# Side-chain substitutions in a nanobody against an EthD domain protein

Target, an EthD domain-containing protein from Chloroflexota: MHKLVILVEPLDDEQAFDDIWPHFLHLSERMPGLQREATCRVEDVLYGRYQLAFIHELYFESAAAIQAAMISPDGQAAGELLQKMTAGRMTLLIADHKEDELENIRKYHQPANSDDRTRRA

Starting nanobody (VHH): DVQLVESGGGLVQPGGSLRLSCAASGRTLSDYVMGWFRQAPGKEREFIGAIIWSSGETYYALSEKGRFTISRDNSKNTLYLQMNSLRPEDTAVYYCAAFEGRRVWFGIELYWGQGTLVTVSS

Predicted structure:
């Protein structure tokens, strides 16, 4: 599974960003191939070179699916809006997303009798 | 610049098949995403699907599942659209488009061909 990750820096006018955000969601949620989305408001940066306020993740089957979504009409509109509402104060990245269940992690520390369960993404 | 020329359009009966071609010139396509679009009379341009040129991976709009197949021939710098089980509502001008895949999500510019007309009628 691959994801398009939007990392937004602290903005001068957070209220303007918040006012426009529902319109961005309307466009991005209509992109072909979108499987899941996640939004995080950053409460504290504990260490690092970057100050971040907001994280949004868009999940797709593959990197090809992300590129096809970007060239769709809704994808193009979403990208244009995102640039305007952040004034470019963001980082866009594509990542190969992998998850492990806690039950699977604990199996490597125990010799037997743990059930293998799949969590839904 | 990349230049795109579609061909293979024409009149076809319902239930028939047609293969469209898009010859690309002017640039190597290794960094490009290529796509097919169509525009029926009085309607907005509709996305059909795309191919990542380097890998050959394809992606289709949900509405076009199962009847259309996108492929490419790297040695001929040519993109294809195989259309099967054609219906009168597939009547449209078909366009190929190219997008340099390393560009950022905003400011997307597509290079367009001039289009090829497909008419599905008895």
């Amino acid at each position: 599974m691959h994801k398009l990750v939007i990392l937004v820096e602290p903005l001068d006018d957070e209220q303007a960003f918040d006012d426009i955000w529902p319109h961005f969601l309307h466009l991005s949620e209509r992109m072909p191939g979108l499987q899941r989305e996640a939004t995080c408001r950053v409460e504290d940066v504990l260490y690092g070179r970057y100050q971040l306020a907001f994280i949004h993740e868009l999940y797709f089957e593959s990197a090809a699916a992300i590129q096809a979504a970007m060239i769709s009409p809704d994808g193009q509109a979403a990208g244009e809006l995102l640039q305007k509402m952040t004034a470019g104060r963001m980082t866009l990245l594509i990542a190969d997303h992998k998850e492990d269940e806690l039950e699977n992690i604990r199996k490597y520390h125990q010799p037997a009798n743990s059930d293998d369960r799949t969590r839904r993404a | 610049d990349v230049q795109l020329v579609e061909s293979g359009g024409g009149l076809v009966q319902p239930g028939g098949s047609l293969r469209l071609s898009c010859a690309a010139s002017g640039r190597t396509l290794s960094d490009y995403v290529m796509g097919w679009f169509r525009q029926a009379p009085g309607k907005e341009r509709e996305f059909i699907g795309a191919i990542i040129w380097s890998s050959g991976e394809t992606y289709y709009a949900l509405s076009e599942k199962g009847r259309f197949t996108i492929s490419r021939d790297n040695s001929k710098n040519t993109l294809y659209l195989q259309m099967n089980s054609l219906r009168p509502e597939d009547t449209a001008v078909y366009y190929c488009a190219a997008f340099e895949g390393r560009r950022v999500w905003f400011g997307i510019e597509l290079y367009w061909g001039q289009g090829t007309l497909v008419t599905v009628s008895s």

The site is mostly helical. Target Ala64, Gln67, Ala68 and Ile71 offer a largely nonpolar surface, while target Met70, Gly75, Gly79 and Leu82 line a pocket with the strand residues Leu4 and Leu92. All structures and effects on binding described here are computed rather than measured.

Each variant is compared with the reference, the best design so far. Substitutions are always in the binder, and numbering is sequential along each chain, without an antibody scheme.

## 1. W105E

Problem: Trp105, in the binder's CDR3 loop, lies among target Leu4, Phe24, Met70, Leu82 and Leu92 and hydrogen-bonds to the Gly75 backbone. What does glutamate do here?

Solution: It is expected to reduce affinity sharply, and no reliable complex emerges. Burying a charge among hydrocarbon side chains is probably costly, as is losing the large ring.

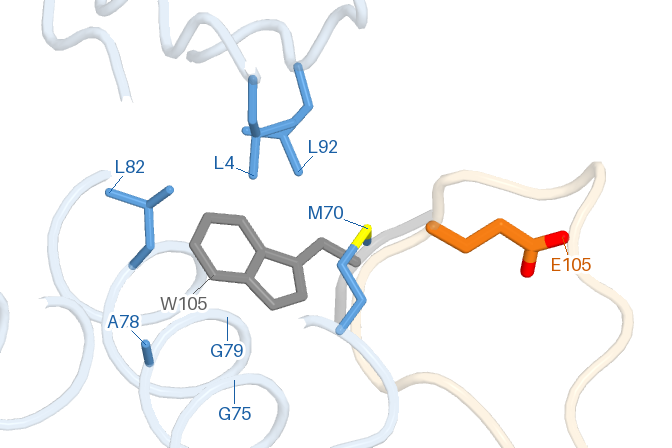
W105E near target Leu4, Met70 and Leu82, with the old side chain gray, the new one orange and target residues blue. These views use one predicted model apiece and draw its polar contacts as dashes; the description keeps to bonds found in a majority of the models.

## 2. W105M

Problem: Methionine is nonpolar and flexible. How does it fare in place of Trp105, against target Leu4, Met70 and Leu92?

Solution: A large drop in affinity is predicted, and the binder's placement is uncertain. Hydrophobicity alone seems insufficient without tryptophan's broad face and hydrogen-bond donor.

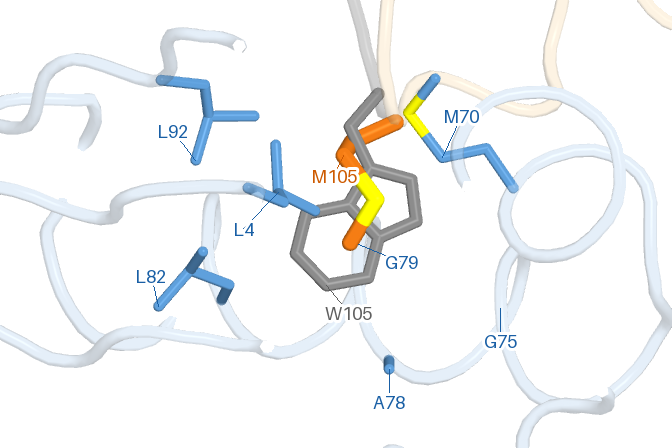
W105M among target Leu4, Met70 and Leu92.

## 3. I52K

Problem: Binder Ile52, in CDR2, rests on target Ala64 and Gln67. What follows from putting lysine there?

Solution: The substitution is expected to reduce affinity. There is no trustworthy structure to inspect, but a long, charged chain may suit this small patch less than a compact, nonpolar one.

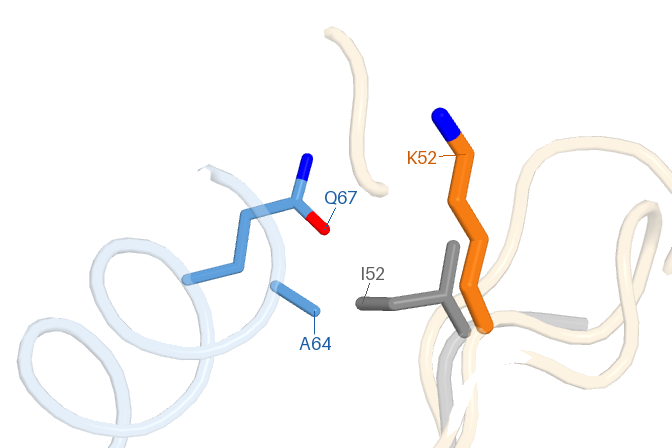
I52K beside target Ala64 and Gln67.

## 4. W105Y

Problem: Binder Trp105 combines aromatic packing in the pocket with a hydrogen bond to target Gly75. How does tyrosine, also an aromatic donor, compare?

Solution: Predicted affinity falls steeply, with no dependable binding arrangement. Tyrosine's ring is smaller, and its hydroxyl probably cannot sit where tryptophan's indole NH does.

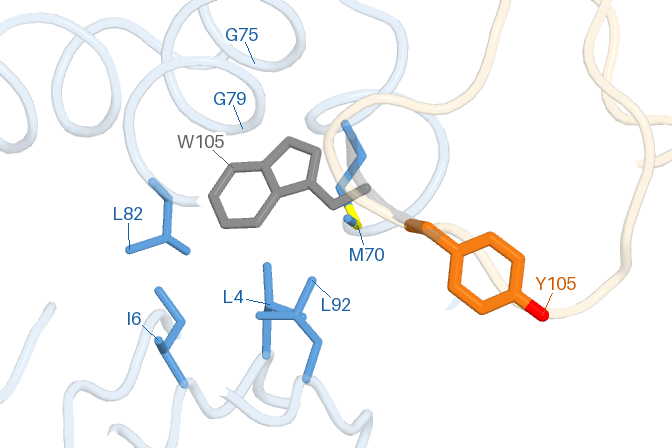
W105Y with target Ile6, Met70, Gly75 and Leu92.

## 5. I108L

Problem: Binder Ile108, in CDR3, touches target Met70 and Gln76. What is the effect of its isomer, leucine?

Solution: Affinity is expected to stay about the same, so the reference keeps isoleucine. Leu108 makes no consistent target contact, binder Trp105 loses target Ile6 and Leu58, and the binder's Gly107 backbone loses its hydrogen bond to target Glu80. New packing may compensate: binder Phe99 meets target Gln76, and binder Val104 meets target Met70 and Ile71.

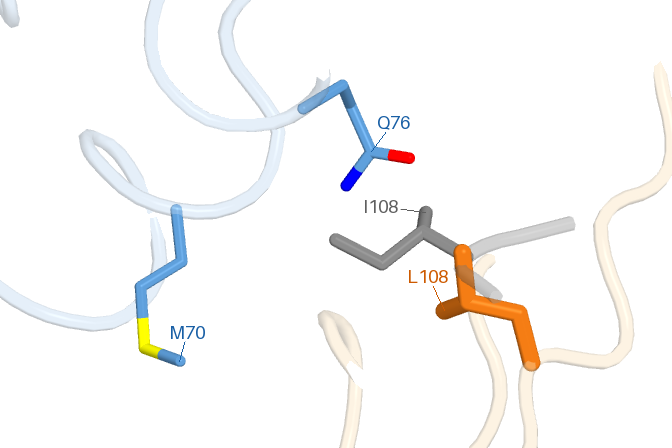
I108L beside target Met70 and Gln76.

## 6. W105L

Problem: Target Leu4, Leu82 and Leu92 all contact binder Trp105. What happens when it too becomes leucine?

Solution: This is expected to reduce affinity greatly, and the complex cannot be modelled with confidence. Leucine matches the lining chemically, but likely leaves space empty and offers no side-chain hydrogen bond.

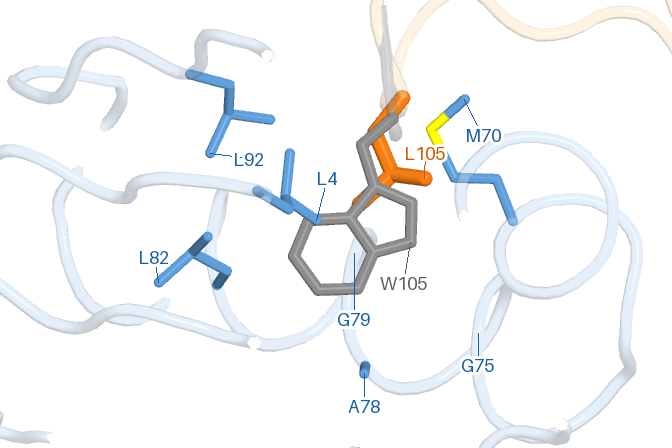
W105L among target Leu4, Leu82 and Leu92.

## 7. W105S

Problem: Binder Trp105 donates a hydrogen bond to target Gly75 from within the pocket. How does serine, with its small hydroxyl, perform?

Solution: Computed affinity is far lower, and the binding geometry is unresolved. Serine is probably too short to fill the pocket and too polar for its walls.

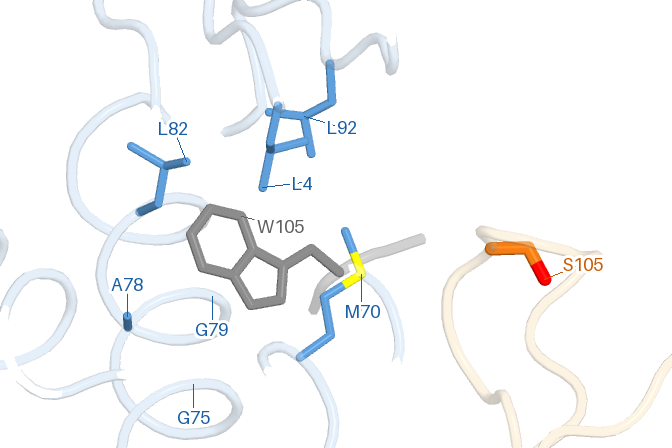
W105S laid onto the reference pose, near target Met70, Gly75 and Leu82.

## 8. I52Y

Problem: What if binder Ile52, against target Ala64 and Gln67, becomes an aromatic tyrosine?

Solution: Tyrosine is expected to reduce affinity, and no convincing complex results. Together with lysine, this suggests that longer side chains with polar ends fit poorly here.

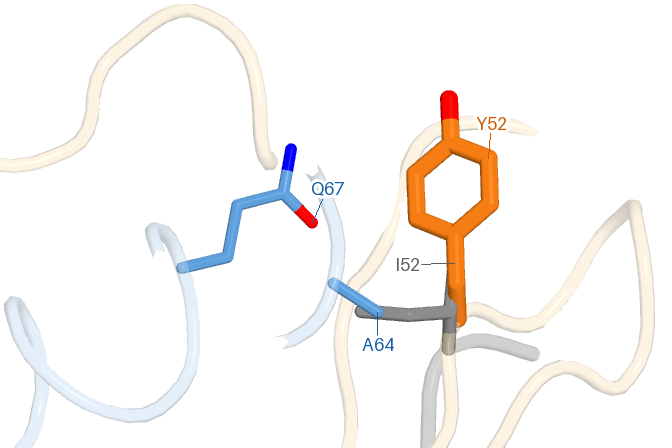
I52Y next to target Ala64 and Gln67.

## 9. A50M

Problem: Binder Ala50, in CDR2, contacts target Ala68. How does the longer methionine compare?

Solution: It is expected to enhance affinity, and A50M becomes the reference. Met50 keeps target Ala68 and adds Ala64, Gln67 and Ile71, so its flexible chain likely fills spare room along the helix. Elsewhere, binder Glu44 gains a salt bridge to target Arg30 but approaches the like-charged Asp74. Binder Val33 loses target Gln67, and binder Gly107 loses its hydrogen bond to target Glu80.

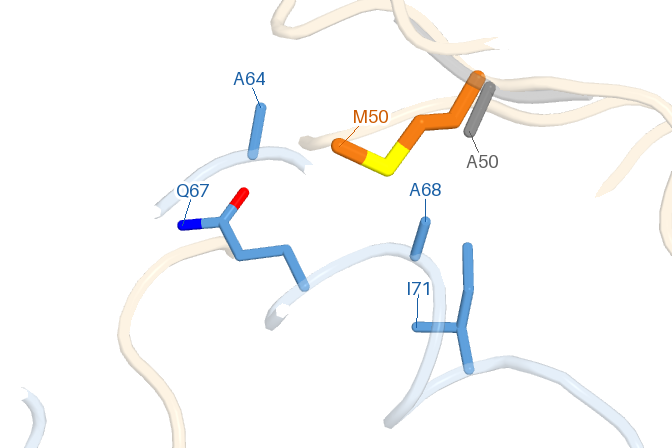
A50M with target Ala64, Gln67, Ala68 and Ile71.

## 10. W105S

Problem: With Met50 in the binder, Trp105 still occupies the pocket and bonds to target Gly75. What does serine do in this background?

Solution: Again a severe loss of affinity is predicted, with no well-defined complex. The added CDR2 packing apparently cannot make up for a vacated pocket.

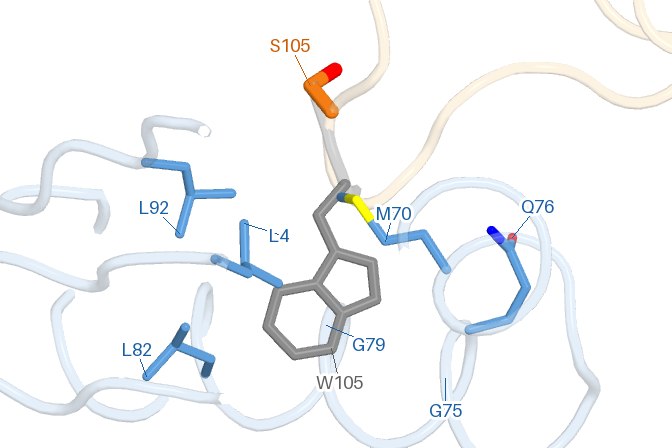
W105S near target Leu4, Met70, Gly75 and Gln76.

## 11. D31T

Problem: Binder Asp31, in CDR1, has no persistent contact with the target. What comes of exchanging it for neutral threonine?

Solution: The exchange is expected to reduce affinity, so aspartate stays. Thr31 likewise lacks a stable partner, while the binder's framework Phe37 loses target Pro73. The contacts do not explain how the effect arises.

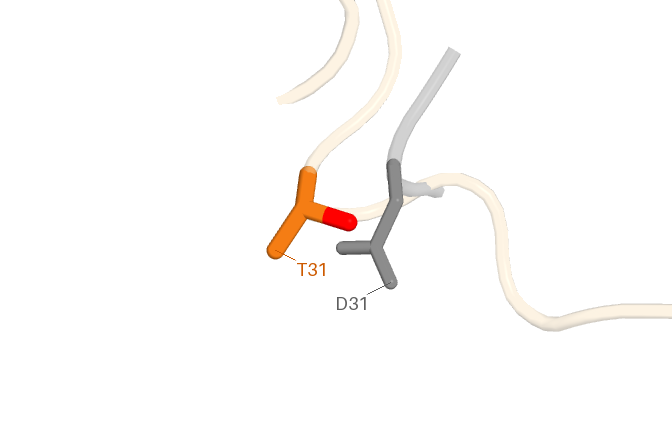
D31T, with no target residue close enough to draw.

## 12. V104I

Problem: Binder Val104, in CDR3, only grazes target Met70. What difference does isoleucine's extra carbon make?

Solution: The substitution is expected to enhance affinity, making A50M+V104I the reference. Ile104 sits against target Gln67, Met70 and Ile71. Its added reach probably closes a nonpolar gap while preserving valine's branching near the backbone.

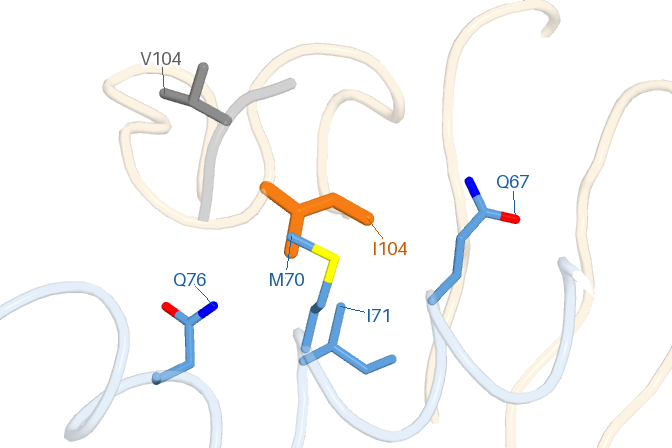
V104I with target Gln67, Met70, Ile71 and Gln76, the old binder laid onto the new pose.

## 13. W105F

Problem: Binder Trp105 now hydrogen-bonds to the backbones of target Met70 and Gly75 while touching the pocket's leucines. How does phenylalanine fare?

Solution: It is expected to reduce affinity greatly, and tryptophan stays. Phe105 still contacts the pocket, including target Leu4, Phe24, Met31 and Leu92, and binder Phe106 gains target Gly79. The hydrogen bonds are gone, however, which suggests that the indole's NH and shape matter beyond simply placing a ring there.

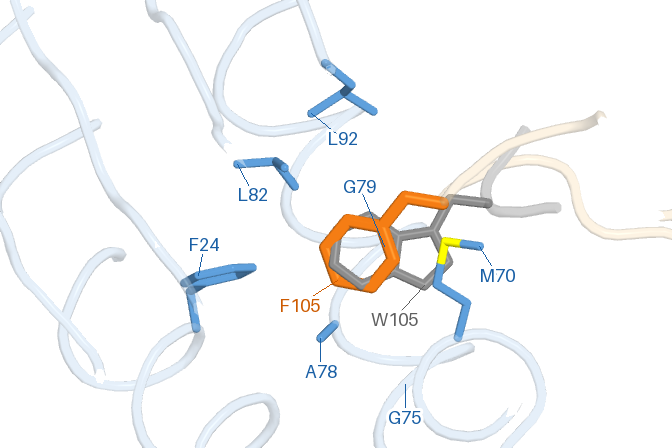
W105F among target Phe24, Met70, Gly75 and Leu92.

## 14. I104Q

Problem: Binder Ile104 lies against target Gln67, Met70 and Ile71. What happens with glutamine?

Solution: Predicted affinity declines, so isoleucine is retained. Gln104 merely brushes target Met70, and binder Met50 loses target Ile71. Binder Trp105 gains target Ile6 and Met31 but loses its Met70 hydrogen bond and Gly75 packing. A new hydrogen bond from binder Tyr59 to the target's Gly33 backbone apparently does not offset the poor match between an amide and this nonpolar patch.

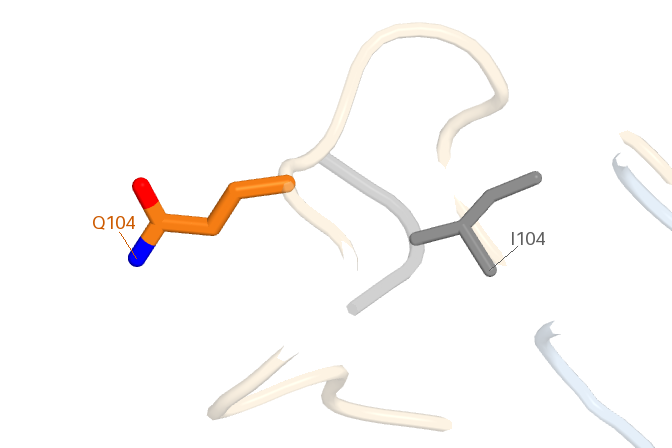
I104Q, the old binder laid onto the new pose, with no target residue near enough to draw.

## 15. L110P

Problem: Binder Leu110, late in CDR3, lightly touches target Gln76. What does proline do here?

Solution: Proline is expected to enhance affinity, and the reference becomes A50M+V104I+L110P. Pro110 also just skims target Gln76, but binder Phe99 now packs against that residue. Because proline restricts the backbone, it may favor a useful loop shape, though the contacts cannot establish this.

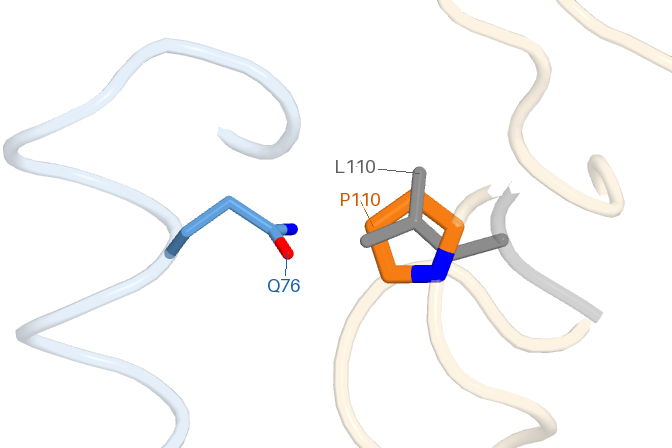
L110P beside target Gln76.

## 16. M50A

Problem: Binder Met50 spans target Ala64, Gln67, Ala68 and Ile71. With CDR3 altered, what does a return to alanine do?

Solution: The reversal is expected to reduce affinity, so methionine remains. Ala50 reaches only target Ala68. Binder Val33 picks up target Gln67 and Ile71, and binder Ile52 also meets Gln67, but these contacts seem an incomplete replacement for methionine's.

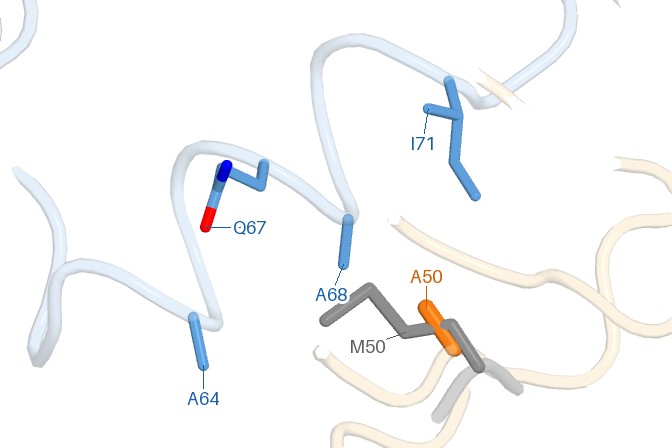
M50A with target Ala64, Gln67, Ala68 and Ile71.

## 17. F99M

Problem: Binder Phe99, in CDR3, rests against target Ile71 and Gln76. How does methionine serve in its place?

Solution: Much weaker binding is predicted, and the binder has no reliable placement. The rigid ring may support both the contact and the loop in a way that a flexible chain cannot.

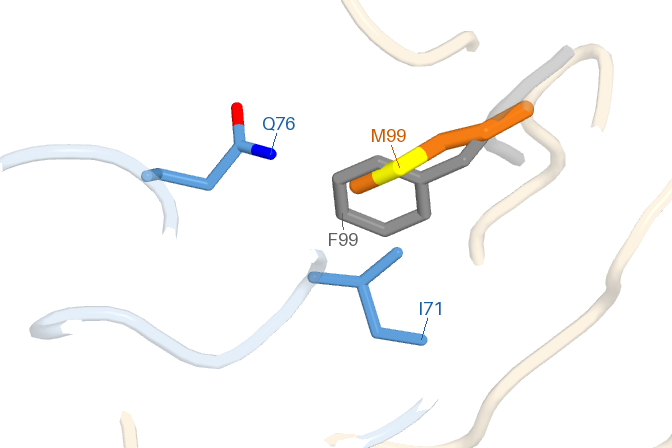
F99M beside target Ile71 and Gln76.

## 18. G35E

Problem: Binder Gly35, at the end of CDR1, makes glancing contact with target Ile71. What results from adding a glutamate side chain?

Solution: It is expected to reduce affinity sharply, so glycine is kept. No credible complex is available, but glutamate plausibly crowds the interface and buries a charge beside target Ile71.

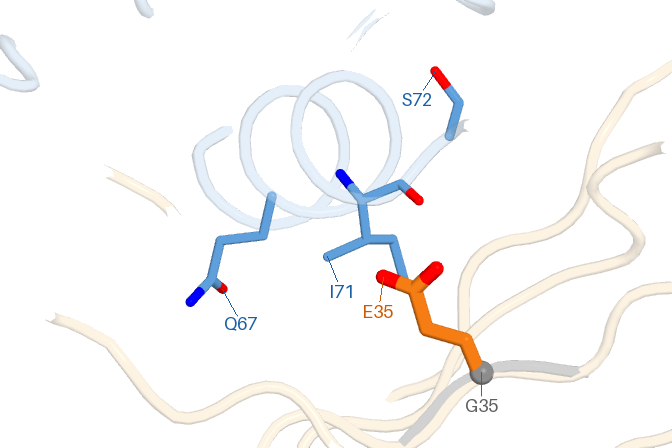
G35E laid onto the reference pose, near target Gln67, Ile71 and Ser72.

## What this target wants from a binder

The best design overall is A50M+V104I+L110P: DVQLVESGGGLVQPGGSLRLSCAASGRTLSDYVMGWFRQAPGKEREFIGMIIWSSGETYYALSEKGRFTISRDNSKNTLYLQMNSLRPEDTAVYYCAAFEGRRIWFGIEPYWGQGTLVTVSS

Its interface is modelled with confidence, and it is expected to bind far more strongly than the starting nanobody.

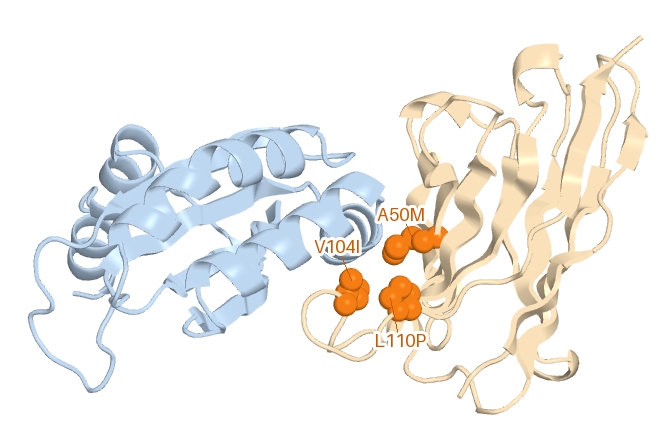
The final complex, with the target pale blue, the binder pale orange and the side chains of A50M+V104I+L110P as orange spheres.

The predictions favor tryptophan at binder position 105, where it fills the hydrophobic pocket and hydrogen-bonds to the target backbone. Every replacement tried, even an aromatic one, carries a large predicted cost. Beside it, binder Phe106 covers target Leu82, Gln83, Met90 and Leu92, although no variant tests that position.

Around target Ile71, the predictions favor nonpolar side chains of the appropriate shape: long, flexible Met50, branched Ile104 and aromatic Phe99. They also prefer the binder's compact Ile52 against target Ala64. Binder Pro110 and Asp31 are favored despite little direct contact, while position 108 accepts isoleucine or leucine.

The changes to avoid, by these predictions, are shrinking binder position 105 or 50, removing the ring at 99, placing a polar amide at 104, and introducing bulk or charge at 35 or 52.